Student: The target is an O-methyltransferase family protein from the Terrabacteria group.

Target sequence: MDDLNKKYLIDLHQHQNSSIEVLREFAEVNEVPIVDRLTLDLIKQLIRMNNVKNILEIGTAIGYSSMQFASISDDIHVTTIERNETMIQYAKQNLATYHFENQVRIIEVML

Starting antibody Fv: VH: EVQLQQSGPVLVKPGASVKISCKASGYTFTKFAIHWVRQSNGKSLEWIGRIDAEIDETSYKHNFKDKASLTVDKSSSTAYMELHSLTSEDSAVYYCARGLLGYWGQGTTLTVSS VL: QAVVTQESALTTSPGETVTLTCRSSTGAIGLVNLPNWVQEKPDHLFTGLIAGPSNRMPGVPARFSGSLIGDKAALTITGAQTEDEAIYFCALYLDDEHVFGGGTKLTVL

Predicted starting complex, target first:
């Protein structure tokens, strides 16, 4: 990726919902796996280009990517699956805090 | 294993600028932000700002926006803070810290004396 | 302007359980406030203890635990030891800035 394309993607990322971005620092410090910035931006562009409305995600973690996908449009709905009780608790709290409860649904899986 | 090694103490006159370094080791430098904090006269800690080491994005406490400039050098895994237009009120111990303040440098004493 | 408030001083004895609190002037503390706890020992030795409300940093003794209790963040030392005598700072992410409390001086006698 050349420097101009990388700068464009970084600038675009900075204009997205910056309040959700604070969770990236939490995840890195607490070793919570979350999608890297370039992969996230690629997926978001594919969602926009294909006018995607319904998303299934395997692995909610703290809800970061689920909310990032839902933030693209009010009519996007994300179903996300998580088994870790601590992650589910964090994700539910984040969905409430950032007001994505009507767009993101967590399926809790017991093993 | 994680270490943040800061540059040595600095004595300068009012009006000067200084650049404090923070060399990181023991982890992937670009994975974590570097925060800068100061402690004046053994008082409470004051957050100055942070820099995202991957994308060079900075944020500053509002009263430090014109006082501090944060940069990183990825090739040497080093963060820098430049402090401008120093006054005696800027005399303090300055720290770098990684992430959510989990790992701290040893501190750099700055003395601004007329 | 947000203020983070901590007890100025607490005294405990070896083996006792002590809880330090951290309060925000802006309201209840949640995960988005990224509460964390830092220990300062003599000669300006700073150690991060808790990152987030409950996640203990590597190498920190198990007697240290973080939690959210009511509207506050809390640091609990279960079975305090004499080497735990230190100053403990809480930091919160409030309105795009990190804000420190004034620190709690813990004395262990």

Tutor: All structures and effects on binding here are computed predictions, not measurements.

Student: I number each chain sequentially, with H: for heavy, L: for light and no prefix for the target. What do H:L100T and L:L31M do together?

Tutor: H:L100 in CDR-H3 rests against E25, F26 and V29. L:L31 in CDR-L1 touches F26 and Y90 and has a backbone hydrogen bond to Q93. The variant is a far poorer predicted binder, with no reliable placement on the target. Either substitution could be responsible. The starting design remains our template, the best so far.

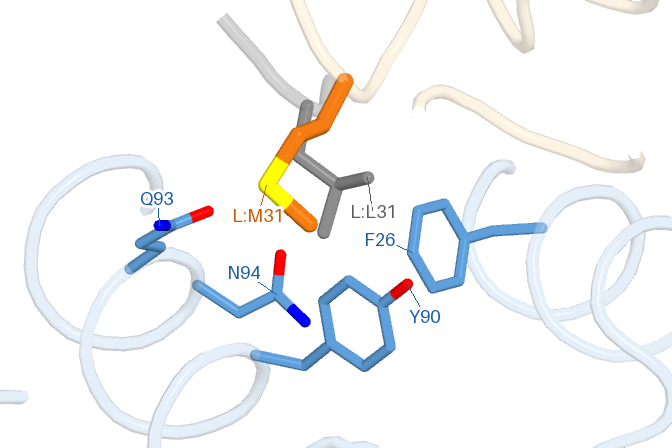
L:L31M beside F26, Y90 and Q93, with the old side chain gray, the new one orange and target residues blue. These views use one predicted model apiece and draw its polar contacts as dashes; the description keeps to bonds found in a majority of the models.

Student: What about H:K31D with L:Y93W?

Tutor: H:K31 in CDR-H1 forms a salt bridge with E28, and L:Y93 in CDR-L3 touches V22. This pair is expected to hurt and is dropped. No dependable structure emerges, but aspartate might repel E28, or tryptophan might crowd V22.

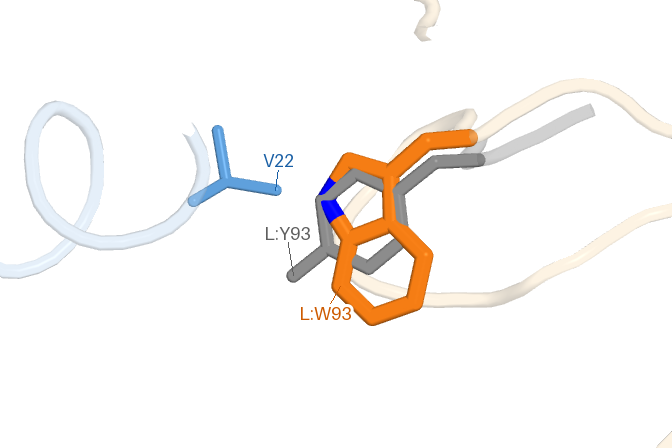
L:Y93W next to the target's V22.

Student: And H:F32Y with H:G99R?

Tutor: H:F32 lies against E28 and V29, while H:G99 only grazes E25 and V29. The variant comes out behind in the prediction, so the template stays. Its position is uncertain; perhaps there is little room for the added hydroxyl or the long arginine.

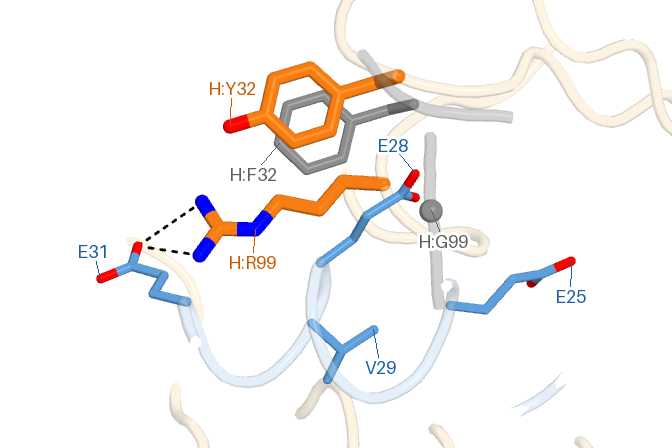
H:F32Y and H:G99R near E25, E28 and V29.

Student: How do L:V32P and L:L34F fare in CDR-L1?

Tutor: L:V32 touches T97, and L:L34 touches V22 and F26. The result is a better predicted binder, and both substitutions enter the template. Proline meets Q93 as well as T97, and phenylalanine adds L23 to V22 and F26. Nearby, L:L31 trades packing on F26 for Q93. The larger ring probably covers this hydrophobic helix face more fully, though proline may also contribute by stiffening the loop.

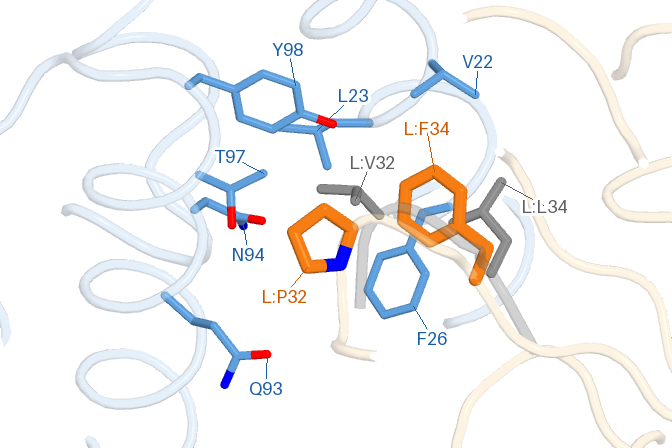
L:V32P and L:L34F with V22, L23, F26, Q93 and T97.

Student: What if L:F34V follows on its own?

Tutor: That replaces the ring lying on V22, L23 and F26. It is expected to hurt greatly, so phenylalanine stays. There is no trustworthy pose, but valine is also hydrophobic, which suggests that this position needs reach as well.

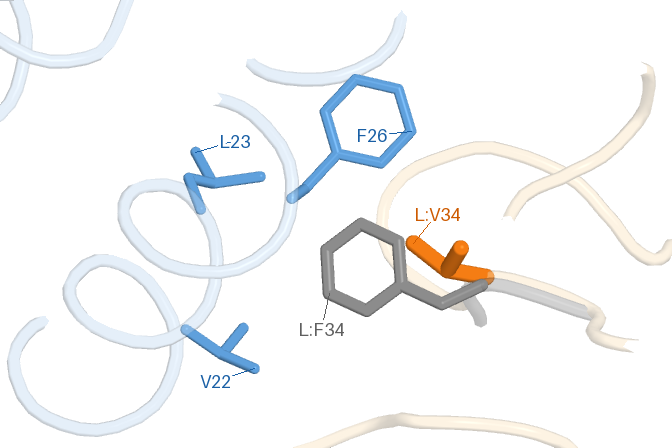
L:F34V laid onto the template's pose, beside V22, L23 and F26.

Student: What happens with H:F32K and H:I55E?

Tutor: H:F32 covers E28 and V29, and H:I55 in CDR-H2 leans on R37. The variant falls far behind in the prediction, has no clear binding mode and is set aside. The new charges look complementary to E28 and R37, yet they may be a poor exchange for nonpolar packing at one or both sites.

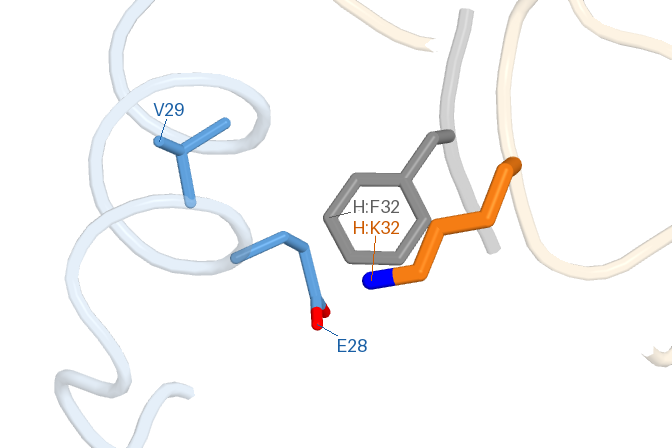
H:F32K overlaid on the template's pose near E28 and V29.

Student: And H:L100R alone?

Tutor: The leucine sits against E25, F26 and V29, here with a backbone hydrogen bond to E25. Arginine makes a much poorer predicted binder that cannot be placed reliably, and leucine is kept. Despite the acidic E25 nearby, a long charged side chain probably fits badly against F26 and V29.

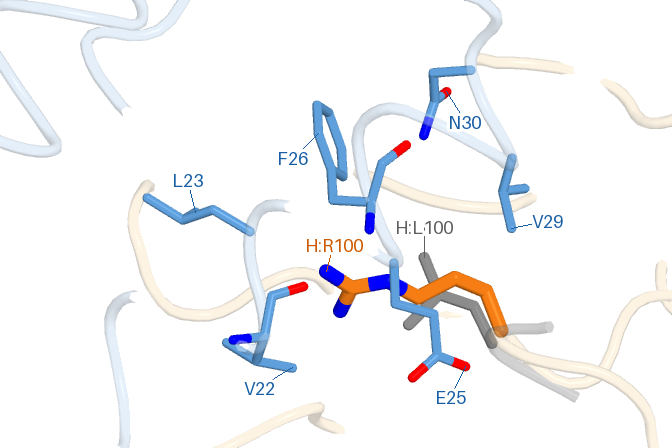
H:L100R superimposed on the template's pose, with E25, F26 and V29.

Student: What do L:L31T and L:D96W do?

Tutor: L:L31 touches Y90 and Q93, with its backbone bond to Q93. L:D96 in CDR-L3 rests on H15 and hydrogen-bonds to H15 and S19. Together the substitutions are expected to hurt badly, and neither is kept. Lost leucine packing or lost hydrogen bonds could explain it, but the complex is too uncertain to tell.

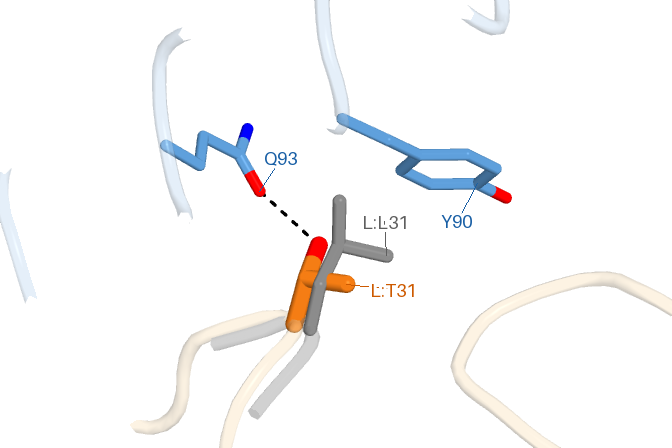
L:L31T alongside Y90 and Q93.

Student: How about H:E57L with L:P53T?

Tutor: Neither H:E57 in CDR-H2 nor L:P53 in CDR-L2 has a consistent target contact in this template. The pair comes out ahead in the prediction and is carried forward. H:L57 lies against E21, L:T53 brushes Y90, and H:I55 gains H13. Removing a negative charge near E21 while adding packing is a plausible reason, although the threonine's share is unknown.

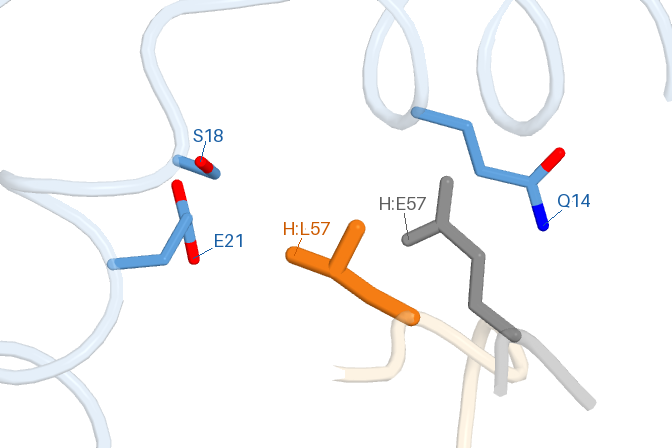
H:E57L near Q14, S18 and E21.

Student: What comes of H:G99A with L:N55F?

Tutor: H:G99 skims E25 and V29, and L:N55 in CDR-L2 touches N30. This variant is a poorer predicted binder, so the template is unchanged. Alanine meets E25, phenylalanine keeps N30, and L:P32 gains N94. H:K74 also comes close to K6, and repulsion between those lysines might offset the added packing.

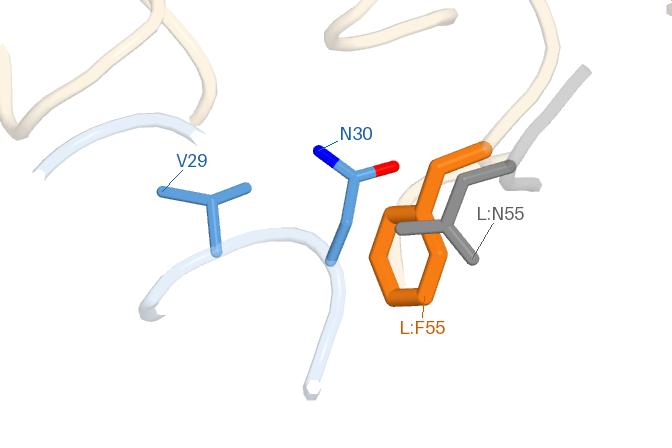
L:N55F beside V29 and N30.

Student: And H:E54S with H:L100I?

Tutor: H:E54 makes a salt bridge with R37, while H:L100 contacts E25, F26 and V29. The prediction puts this variant far behind, without a settled pose, and it is dropped. Serine gives up the charge, and isoleucine branches closer to the backbone than leucine; either could be costly.

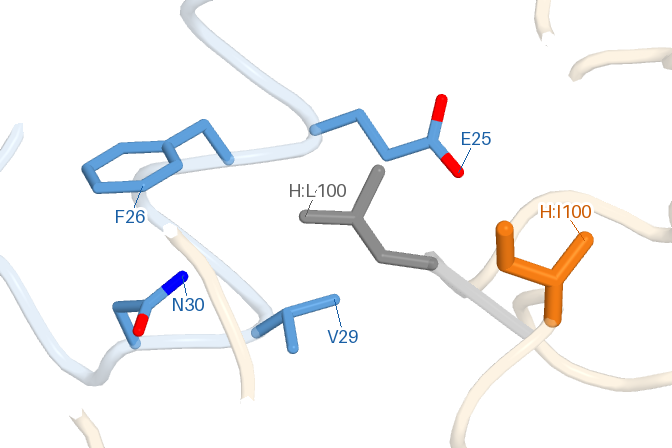
H:L100I laid onto the template's pose by E25, F26 and V29.

Student: What does L:H98W do alone?

Tutor: L:H98 in CDR-L3 makes no lasting contact with the target. The substitution is expected to help and joins the template. Tryptophan reaches V22, L:F34 gains Y90, and H:E54 packs against R37, though L:D96 loses its hydrogen bond to S19. The larger ring likely extends the hydrophobic cover around V22.

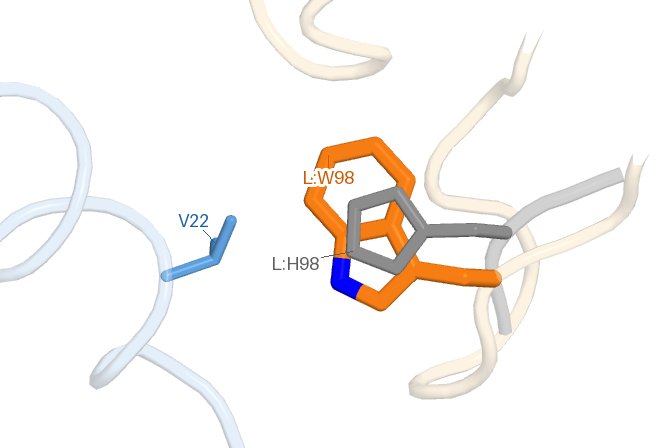
L:H98W with the target's V22.

Student: What about H:L100N?

Tutor: The leucine still lies on E25, F26 and V29, with a backbone bond to E25. Asparagine gives a far poorer predicted binder and is not adopted. No reliable structure results, but since the two are similar in size, polarity is the likely problem.

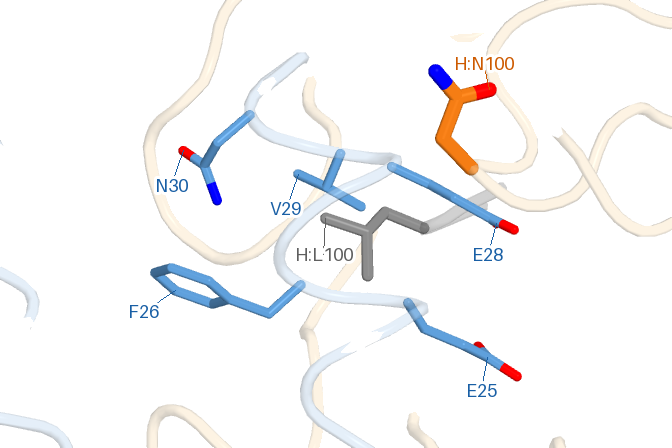
H:L100N among E25, F26, V29 and N30.

Student: And H:L100S combined with L:T53Y?

Tutor: These replace that same leucine and a threonine that only brushes Y90. They are expected to hurt severely, leaving the binding mode unresolved and the template as it is. Losing leucine's packing would fit the other variants at H:100, though the tyrosine may contribute.

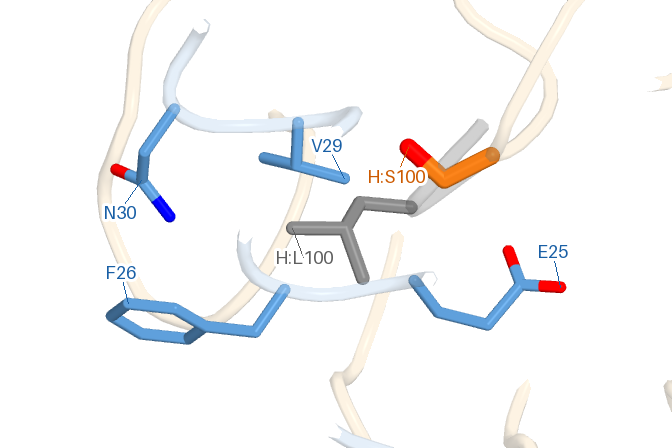
H:L100S near E25, F26 and V29.

Student: How do H:G99L and L:M57F fare?

Tutor: Both old residues make only glancing contact, H:G99 with E25 and V29, and L:M57 with V29. The variant comes out behind in the prediction and is discarded. Neither new side chain holds a target contact. The light chain gains interactions with F26, V29 and N30, while H:F32 loses V29 and H:E54 stops packing on R37. The added bulk may shift the antibody's seating.

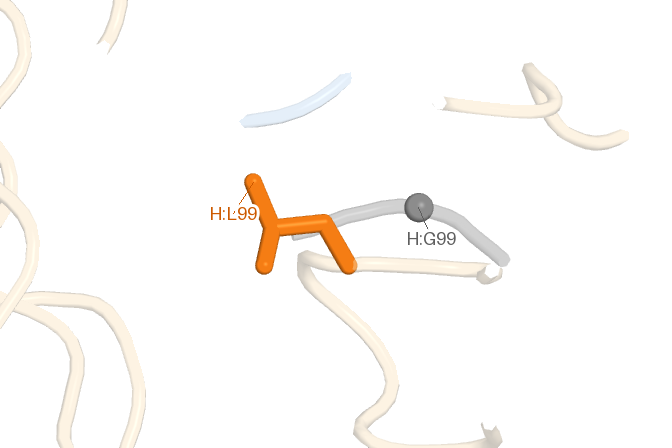
H:G99L with the template laid onto the new pose and no target residue close enough to draw.

Student: What do H:G99A and L:N55F do on the current template?

Tutor: As before, the glycine grazes E25 and V29 and the asparagine touches N30. This time the pair makes a better predicted binder, and both are kept. H:A99 meets E25, while L:F55 reaches F26 and Y90 as well as N30. H:R50 gains packing on E25 and L:D96 regains its bond to S19, although H:L100 loses its backbone bond to E25.

The two templates differ only by L:H98W. That tryptophan may seat the antibody so that L:F55 can join the target's aromatic rings, but variability in the prediction could also account for the reversal.

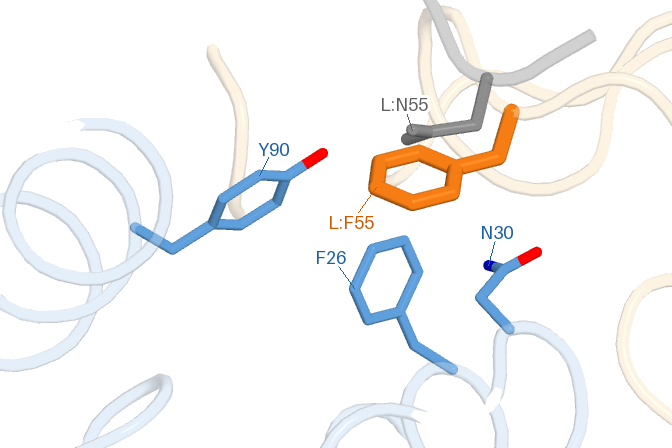
L:N55F with F26, N30 and Y90.

Student: And H:D56F with H:A99L?

Tutor: H:D56 in CDR-H2 forms a salt bridge with K6, and H:A99 sits against E25. This variant comes out far behind in the prediction and is not kept. H:F56 merely brushes Q14, H:L99 touches V29 instead of E25, H:F32 loses V29, and H:A33 loses E25. The missing salt bridge, crowding by leucine, or both may be responsible.

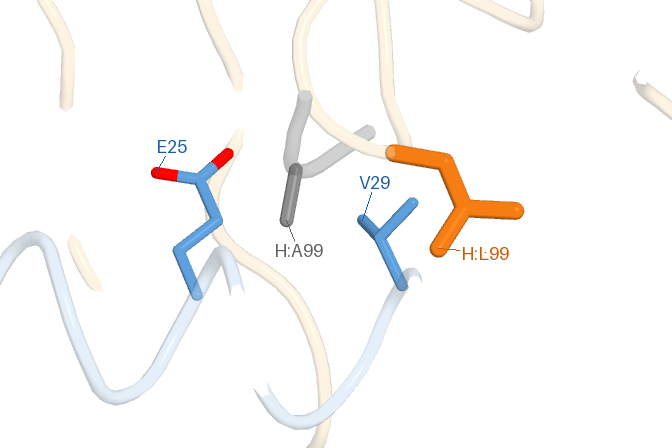
H:A99L beside E25 and V29.

Student: Which design is best overall?

Tutor: The one carrying H:E57L, H:G99A, L:V32P, L:L34F, L:P53T, L:N55F and L:H98W. It is a far better predicted binder than the start, with a confidently modelled interface.

Final sequence: VH: EVQLQQSGPVLVKPGASVKISCKASGYTFTKFAIHWVRQSNGKSLEWIGRIDAEIDLTSYKHNFKDKASLTVDKSSSTAYMELHSLTSEDSAVYYCARALLGYWGQGTTLTVSS VL: QAVVTQESALTTSPGETVTLTCRSSTGAIGLPNFPNWVQEKPDHLFTGLIAGTSFRMPGVPARFSGSLIGDKAALTITGAQTEDEAIYFCALYLDDEWVFGGGTKLTVL

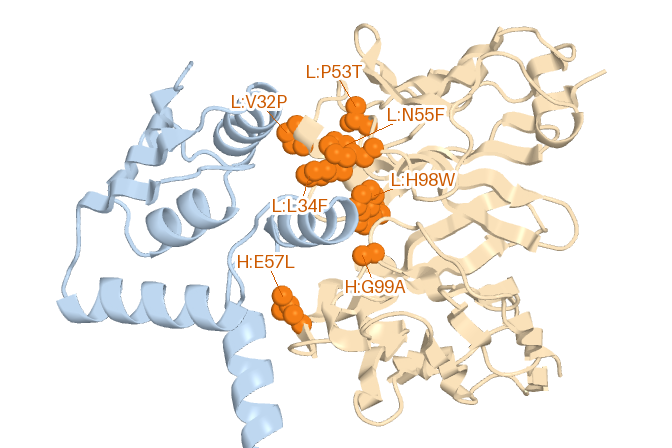
The whole final complex, with the target pale blue, the binder pale orange and side chains that differ from the start as orange spheres.

Student: So what does this target want from a binder?

Tutor: The predictions favor hydrophobic cover over the helix bearing V22, L23, F26 and V29, extending to Y90. Single substitutions give the clearest support to leucine at H:100, phenylalanine at L:34 and tryptophan at L:98. Support for H:F32, H:L57, L:L31, L:P32 and L:F55 comes only from pairs, and the pair containing L:F55 is favored only in the template with L:W98.

Polar partners surround that patch in the model. H:H35 and H:R50 engage E25, the acidic H:D52 and H:E54 pair with R37, H:D56 pairs with K6, and L:D96 hydrogen-bonds to S19. Keeping them looks prudent, though none is tested alone.

The predictions disfavor polar or charged replacements for H:L100 and shrinking L:F34 to valine. Every variant with something larger than alanine at H:99 also falls behind, always alongside another substitution, so a small residue seems safest there. Nor do they favor giving up hydrophobic packing just to place an opposite charge near the target's charged residues.